A surface that mixes exposed hydrophobic side chains with both acids and bases poses a double problem: a binder must cover the greasy groups while giving the nearby charges suitable partners. Plastocyanin from Uliginosibacterium offered such a site, spread over loops and a helical stretch. All structures and outcomes here were computed, and none was checked by experiment.

Target sequence: MIRRPFQMVWLSAALAGVAPPVLAHTHTPAQAATQPAEQTAWGIAGSTDASVRSIEIRMTDDMRFTPASIRVKQGETIRFVISNAGRKLHEMVIGTPGAIAEHAALMKKFPKMEHADAWMAHVLPRQRGELLWHFNRPGSFEFACLVGNHYAQGMRGMVEVTP

Starting minibinder, 79 residues: QQARLRAILRRLARRYRRLRRRINAILRRLTGGAVDDDDDEELFASPDATPADYLMMLRYLMRRLRAVLRLYRRVAAQQ

Structure prediction before any mutation:
């Protein structure tokens, strides 16, 4: 039997409501069509075609990020180079404090629910990861590990984005 | 460049379908519907989850679904 039959019904109904392209031009300026990225309250996925500033972040099994406080100017693209120096799985998830708190509550109840949005990086024990983020919104944002109870143990930091 | 845009739309459609499966798994838990052979049922197996917890996850998944649809429409408009 064909797998996922209800999925096919959903796809047809949902995407049929979006006007499909009828005559897509191969000559539409591809450079004007930027990589599709979701705009969040804390920024947007970074692009490697611009000058970026790298920040090294170290994660440890005492549930800490080092550094835990970062200052960024609005408009900067940051390459976070994230090292997990511990033996436990850790992650770096960027967001507003409210969005982070909501995700923490969800992960506590549904720990098997994996998510892989552009503002998230999971880093295996003793490995390195990368998170490329463009801070085009000013404000105070949080970054956190939402694995298990690590957030409740204080595994969080902040990014201050000034205009 | 049209080939790159079509590839992006296919990826977004796959994300949309995945989110719909997860939403349906939550709805089955809230309504007592028939068990599907979908693998997503295991993601929401939580021994102490309450209806309010499932509603919180549903609201989250619906927000993610709407974000995927907005992005799909924006990319499709570049055709």
């Amino acid at each position: 039997m064909i797998r996922r039959p209800f999925q096919m019904v959903w796809l047809s109904a949902a995407l049929a409501g979006v006007a499909p392209p009828v005559l897509a031009h191969t000559h539409t300026p591809a450079q004007a069509a930027t990589q599709p990225a979701e705009q969040t309250a804390w920024g947007i996925a970074g692009s490697t075609d611009a000058s970026v500033r790298s920040i090294e972040i170290r994660m440890t099994d005492d549930m800490r990020f080092t550094p835990a406080s970062i200052r960024v100017k609005q408009g900067e693209t940051i390459r976070f180079v994230i090292s997990n120096a511990g033996r436990k799985l850790h992650e770096m998830v960027i967001g507003t404090p409210g969005a982070i708190a909501e995700h923490a509550a969800l992960m506590k109840k549904f720990p098997k629910m994996e998510h892989a949005d552009a503002w998230m990086a999971h880093v295996l024990p003793r490995q390195r990861g990368e998170l490329l983020w463009h801070f085009n919104r000013p404000g105070s944002f949080e970054f956190a590990c939402l694995v298990g109870n690590h957030y409740a143990q204080g595994m969080r930091g902040m990014v201050e984005v000034t205009p | 460049q049209q080939a790159r845009l079509r590839a992006i739309l296919r990826r977004l459609a796959r994300r949309y379908r995945r989110l719909r499966r997860r939403i349906n798994a939550i709805l089955r838990r809230l309504t007592g519907g028939a068990v599907d052979d979908d693998d997503d049922e295991e993601l929401f197996a939580s021994p102490d989850a309450t209806p309010a917890d499932y509603l919180m996850m549903l609201r989250y998944l619906m927000r993610r679904l709407r974000a995927v649809l907005r992005l799909y429409r924006r990319v499709a408009a570049q055709q």

The binder had three helices. Helix 3 and the loop before it covered the target's L106, F110 and M113, while the far end of that helix lay against the target's P36. Each variant was compared with the parent sequence, meaning the best design up to that point, and its edits were carried forward only if it ranked higher.

## Variant 1: Q2L, Q78L

Q2L with Q78L reduced predicted binding. Neither glutamine had held a steady contact, and the new L78 only grazed the target's P36. The binder shifted, and helix 1 lost its contacts with the target's P36, W10 and M113, which may have outweighed that small gain.

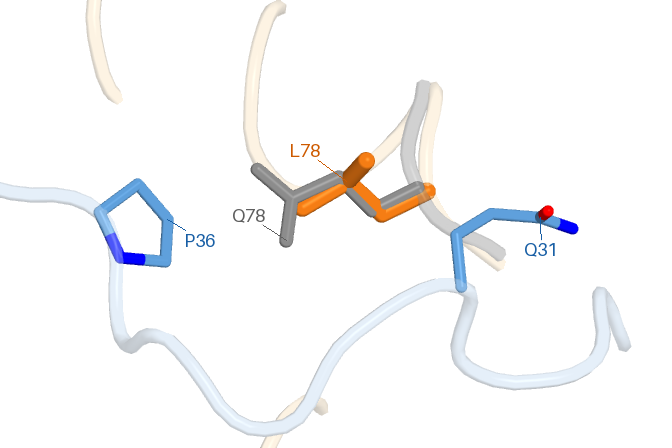
Q78L near the target's Q31 and P36, with the old side chain gray, the new one orange and target residues blue. Here and below, any dashes link polar atoms that lie close in one sampled model; a bond that most other predictions lack is treated as absent in the text.

## Variant 2: R22M, R74K

The R22M and R74K variant ranked far lower. It could not be placed reliably on the target. In the parent sequence, R22 rested on the target's M113, and R74 hydrogen-bonded to the target backbone at A37. Lysine keeps the charge but has less reach, a possible cost that was not isolated.

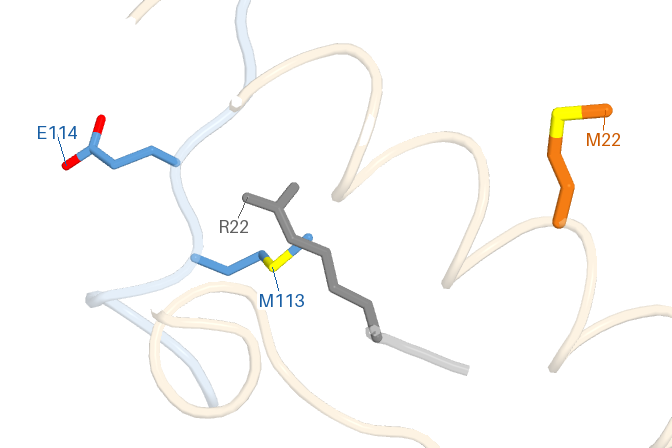
R22M beside the target's M113 and E114, overlaid on the parent pose.

## Variant 3: M56Y, Y60H, Q79S

M56Y, Y60H and Q79S came out far behind in the prediction. The binding geometry became uncertain. On helix 3, M56 had covered the target's A105 and L106, while Y60 met L106 and hydrogen-bonded to its H103; Q79 had no steady partner. Enlarging one side chain while shortening its neighbour plausibly spoiled the fit.

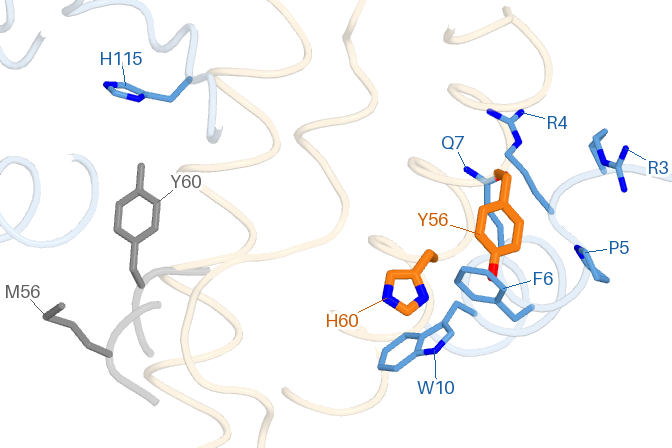
Y60H and M56Y overlaid on the parent pose, with target residues including F6, W10 and H115.

## Variant 4: R17A, R21Y

R17A and R21Y left predicted binding essentially unchanged. Neither helix 1 position engaged the target steadily, before or after. In a shifted pose, binder R18 gained a salt bridge to the target's E114, but binder E42 also approached that acid, and R22 and L43 lost their packing. These effects may have cancelled.

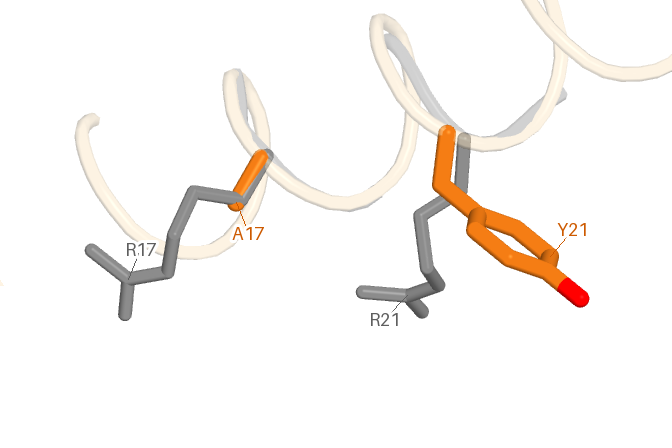
R17A and R21Y, with no target residue near enough to draw.

## Variant 5: F44W, R64N

F44W plus R64N was predicted to destabilize the complex severely. No dependable pose emerged. Binder F44 had lain against the target's F110 and M113, while R64 bridged the target's E38 and D117 and leaned on its W119. Short, neutral asparagine probably could not serve that acidic site, although the bulkier tryptophan may also have interfered.

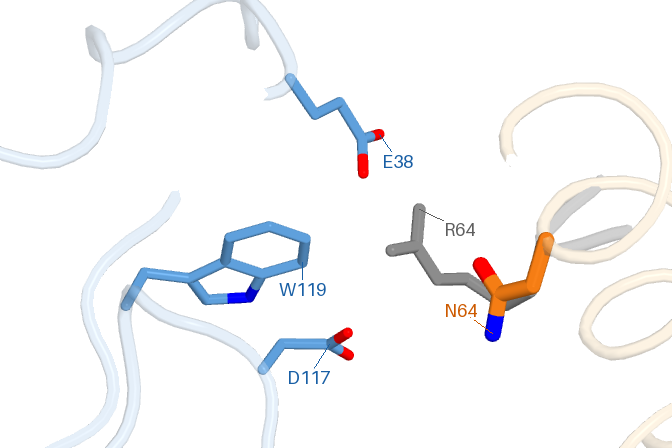
R64N overlaid on the parent pose, by the target's E38, D117 and W119.

## Variant 6: A13F, R64F

With A13F and R64F, predicted binding fell sharply. The pose was again unreliable. Phenylalanine at 64 could in principle meet the target's W119, but cannot form salt bridges, suggesting that charge mattered here. Added bulk at binder A13, formerly just brushing the target's L15, offered another explanation.

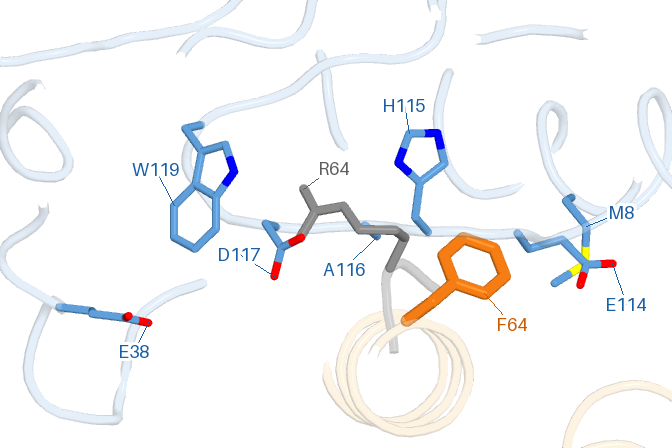
R64F among target residues including E38, D117 and W119.

## Variant 7: R20N, D37W

R20N and D37W ranked far below the parent sequence. On helix 1, R20 had rested against the target's W10, whereas the shorter asparagine only skimmed its L11. Position 37 on helix 2 found no steady partner, so an acid was traded for a large aromatic without new packing. The binder also shifted, separating F44 from the target's F110 and M113.

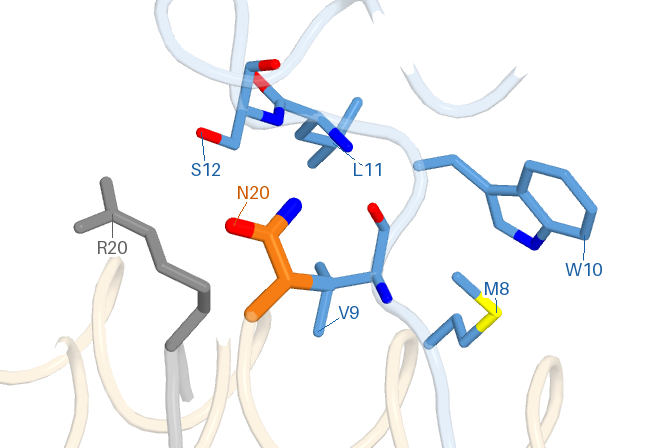
R20N alongside target residues M8 to S12.

## Variant 8: Q2R, Y54E, R63K

Combining Q2R, Y54E and R63K greatly reduced predicted binding. The placement was too doubtful to read new contacts. Q2 had been free, Y54 had touched the target's F110, and R63 had paired with its E102. An acid beside a hydrophobic ring, or a shorter base reaching for E102, could each have been costly.

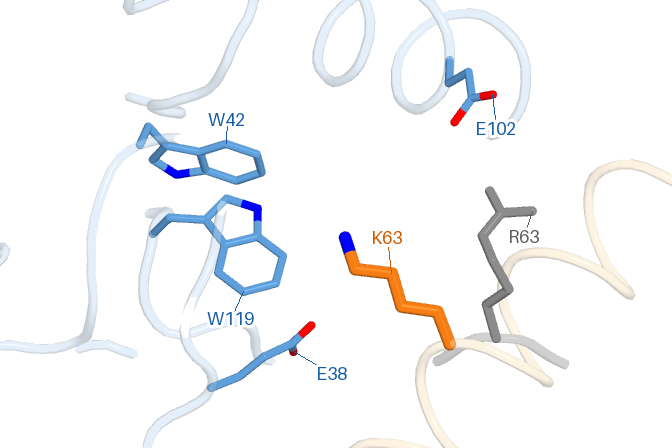
R63K with the target's E38, W42, E102 and W119.

## Variant 9: Y60E, R73W

Y60E with R73W finished far behind in the prediction. E60 kept the hydrogen bond to the target's H103 and contact with its L106, but no longer packed against H103, hinting that the tyrosine ring mattered too. Position 73 moved from the target's V18 to its A13 and A14, and binder I8, R20 and L43 lost contacts as the pose changed.

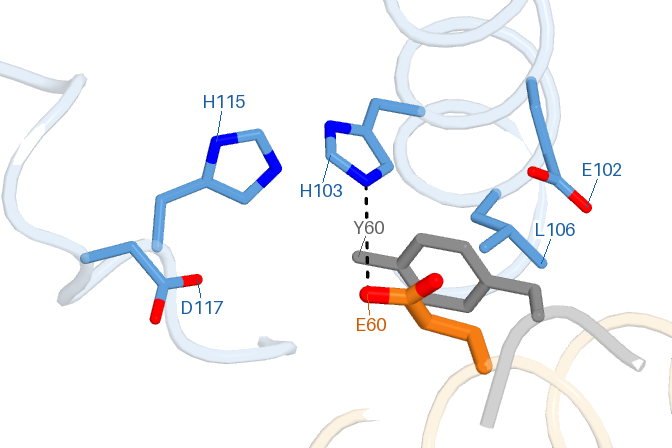
Y60E among target residues including E102, H103 and L106.

## Variant 10: R17W, S46D, Y54F

R17W, S46D and Y54F together ranked much lower. Position 17 stayed free, and F54 still met the target's F110. The clearest local change was in the loop: S46 had hydrogen-bonded to the target's K109 backbone and touched F110, whereas D46 scarcely reached K109. Aspartate lacks serine's hydroxyl donor, which may have helped displace the loop.

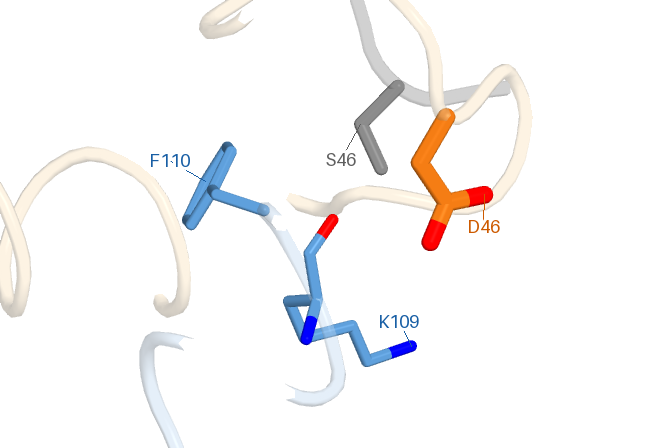
S46D next to the target's K109 and F110.

## Variant 11: R21L, D53E, A67H

R21L, D53E and A67H were predicted to destabilize the complex strongly. No trustworthy arrangement was found. D53 had formed a salt bridge with the target's K109 beside F110, A67 had sat at the edge of its E38, and R21 had been free. The longer acid or larger histidine may have crowded helix 3.

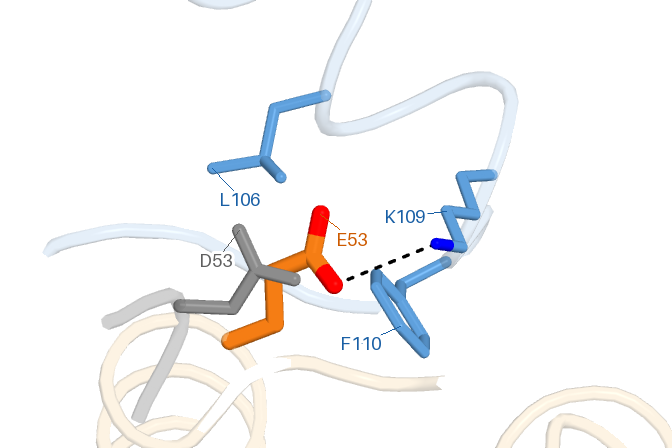
D53E with the target's L106, K109 and F110.

## Variant 12: R4Y, Y54W, Y60R

After R4Y, Y54W and Y60R, predicted binding dropped steeply. The pose was unresolved. R4 had only brushed the target's Q35, while the tyrosines had covered its F110, H103 and L106. Every replacement of Y60 thus accompanied a large loss, though always alongside other edits.

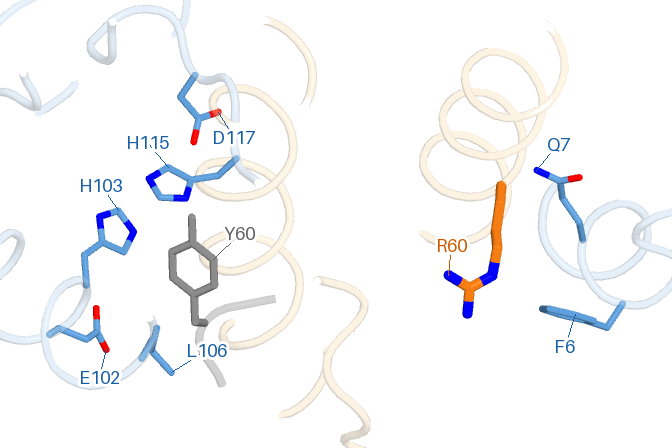
Y60R overlaid on the parent pose, with target residues including E102, H103 and L106.

## Variant 13: R22N, Q78I

R22N and Q78I ranked about level with the parent sequence. N22 gave up contact with the target's M113, I78 lightly touched its A33 and P36, and binder R18 paired with its E114 in a shifted pose. R22 therefore seemed dispensable, casting some suspicion on R74K in variant 2.

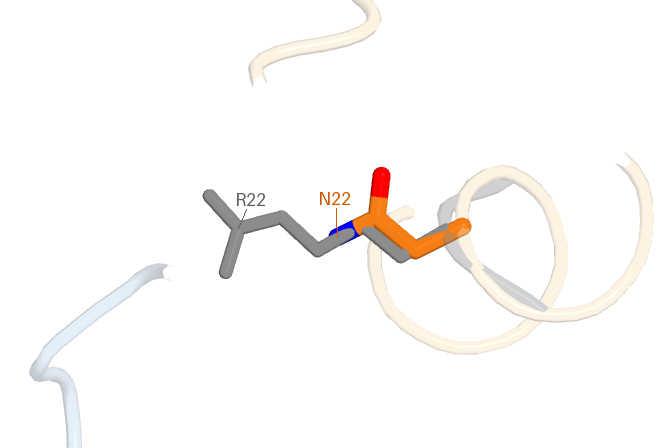
R22N, with no target residue within drawing distance.

## Variant 14: Q1S, F44G

Q1S and F44G improved predicted binding, and both entered the parent sequence. Position 1 had no steady contact either way. Glycine surrendered the ring's packing against the target's F110 and M113, merely skimming K109 through K112. However, binder A45 now met the target's F110, S46 made a backbone-to-backbone hydrogen bond with its K109, and R18 paired with its E114. Glycine's small size and flexibility may have let the loop settle better.

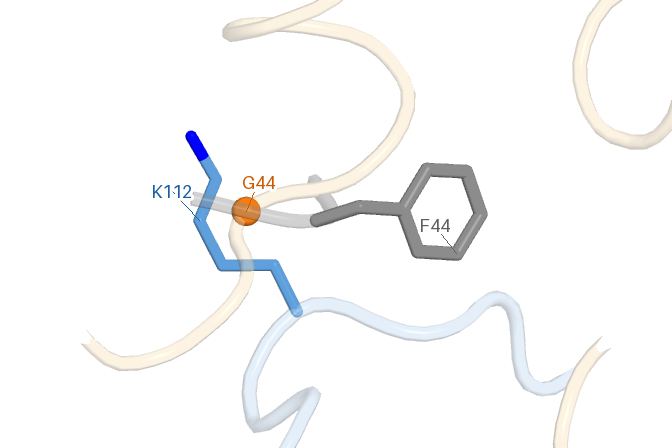
F44G near the target's K112.

## Variant 15: L5I, A25I, M56A

L5I, A25I and M56A came out ahead in the prediction, and all were kept. The helix 1 positions remained without steady contacts, while A56 only grazed the target's L106, where methionine had covered A105 and L106. As the pose moved, binder E41 gained a salt bridge to the target's K112, L43 reached its F110, and R74 its P36. Less bulk at 56 may have allowed this, though the isoleucines could have contributed.

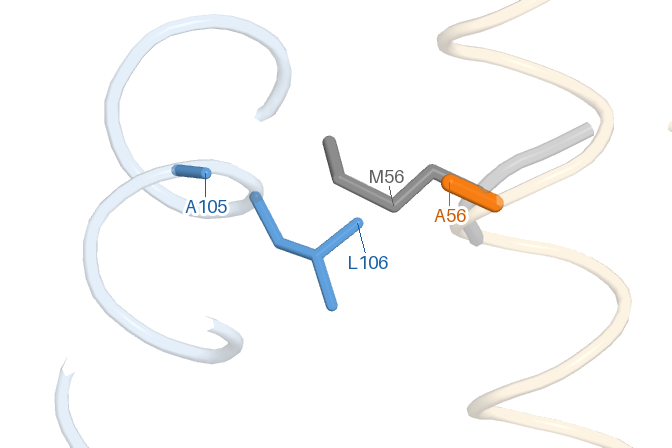
M56A facing the target's A105 and L106.

## Variant 16: E41D, S46K

E41D and S46K made no clear difference to predicted binding and were not kept. D41 retained the salt bridge to the target's K112 and added a backbone hydrogen bond. K46 preserved the backbone bond to the target's K109, which needs no particular side chain, and reached its P111. Perhaps offsetting these gains, binder D53 lost its salt bridge to K109, and R4 left the target's Q35.

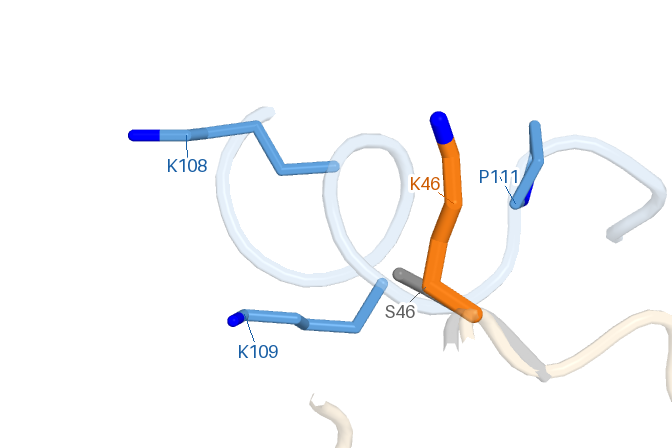
S46K beside the target's K108, K109 and P111.

## What the predictions favored

The best design was variant 15, carrying Q1S, L5I, A25I, F44G and M56A.

Final sequence: SQARIRAILRRLARRYRRLRRRINIILRRLTGGAVDDDDDEELGASPDATPADYLAMLRYLMRRLRAVLRLYRRVAAQQ

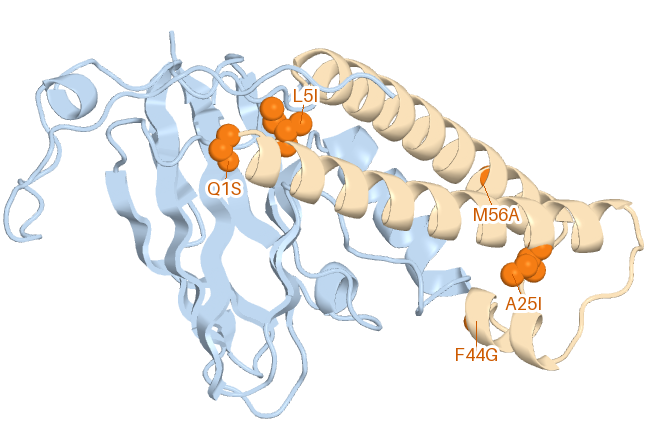
The final complex, with the target pale blue, the binder pale orange and side chains changed from the start as orange spheres.

Helix 3 carried the modelled interface. The predictions favored aromatic or hydrophobic side chains at Y54, M57 and Y60, over the target's L106, F110 and M113, and aliphatic L71 and V75 against its P36, with R74 bonding to the A37 backbone. Complementary charges surrounded this core: binder R64 met the target's E38 and D117, R63 its E102, and R15 and R18 its E114, while binder acids E41, D48 and D53 served its K112 or K109.

Designs with small residues at 44 and 56 ranked higher, even at the cost of direct packing. Since edits always came in groups, these preferences remained inferences. On that basis, the changes to avoid were enlarging 44 or 56, replacing the tyrosine at 60, and removing the positive charge at 64.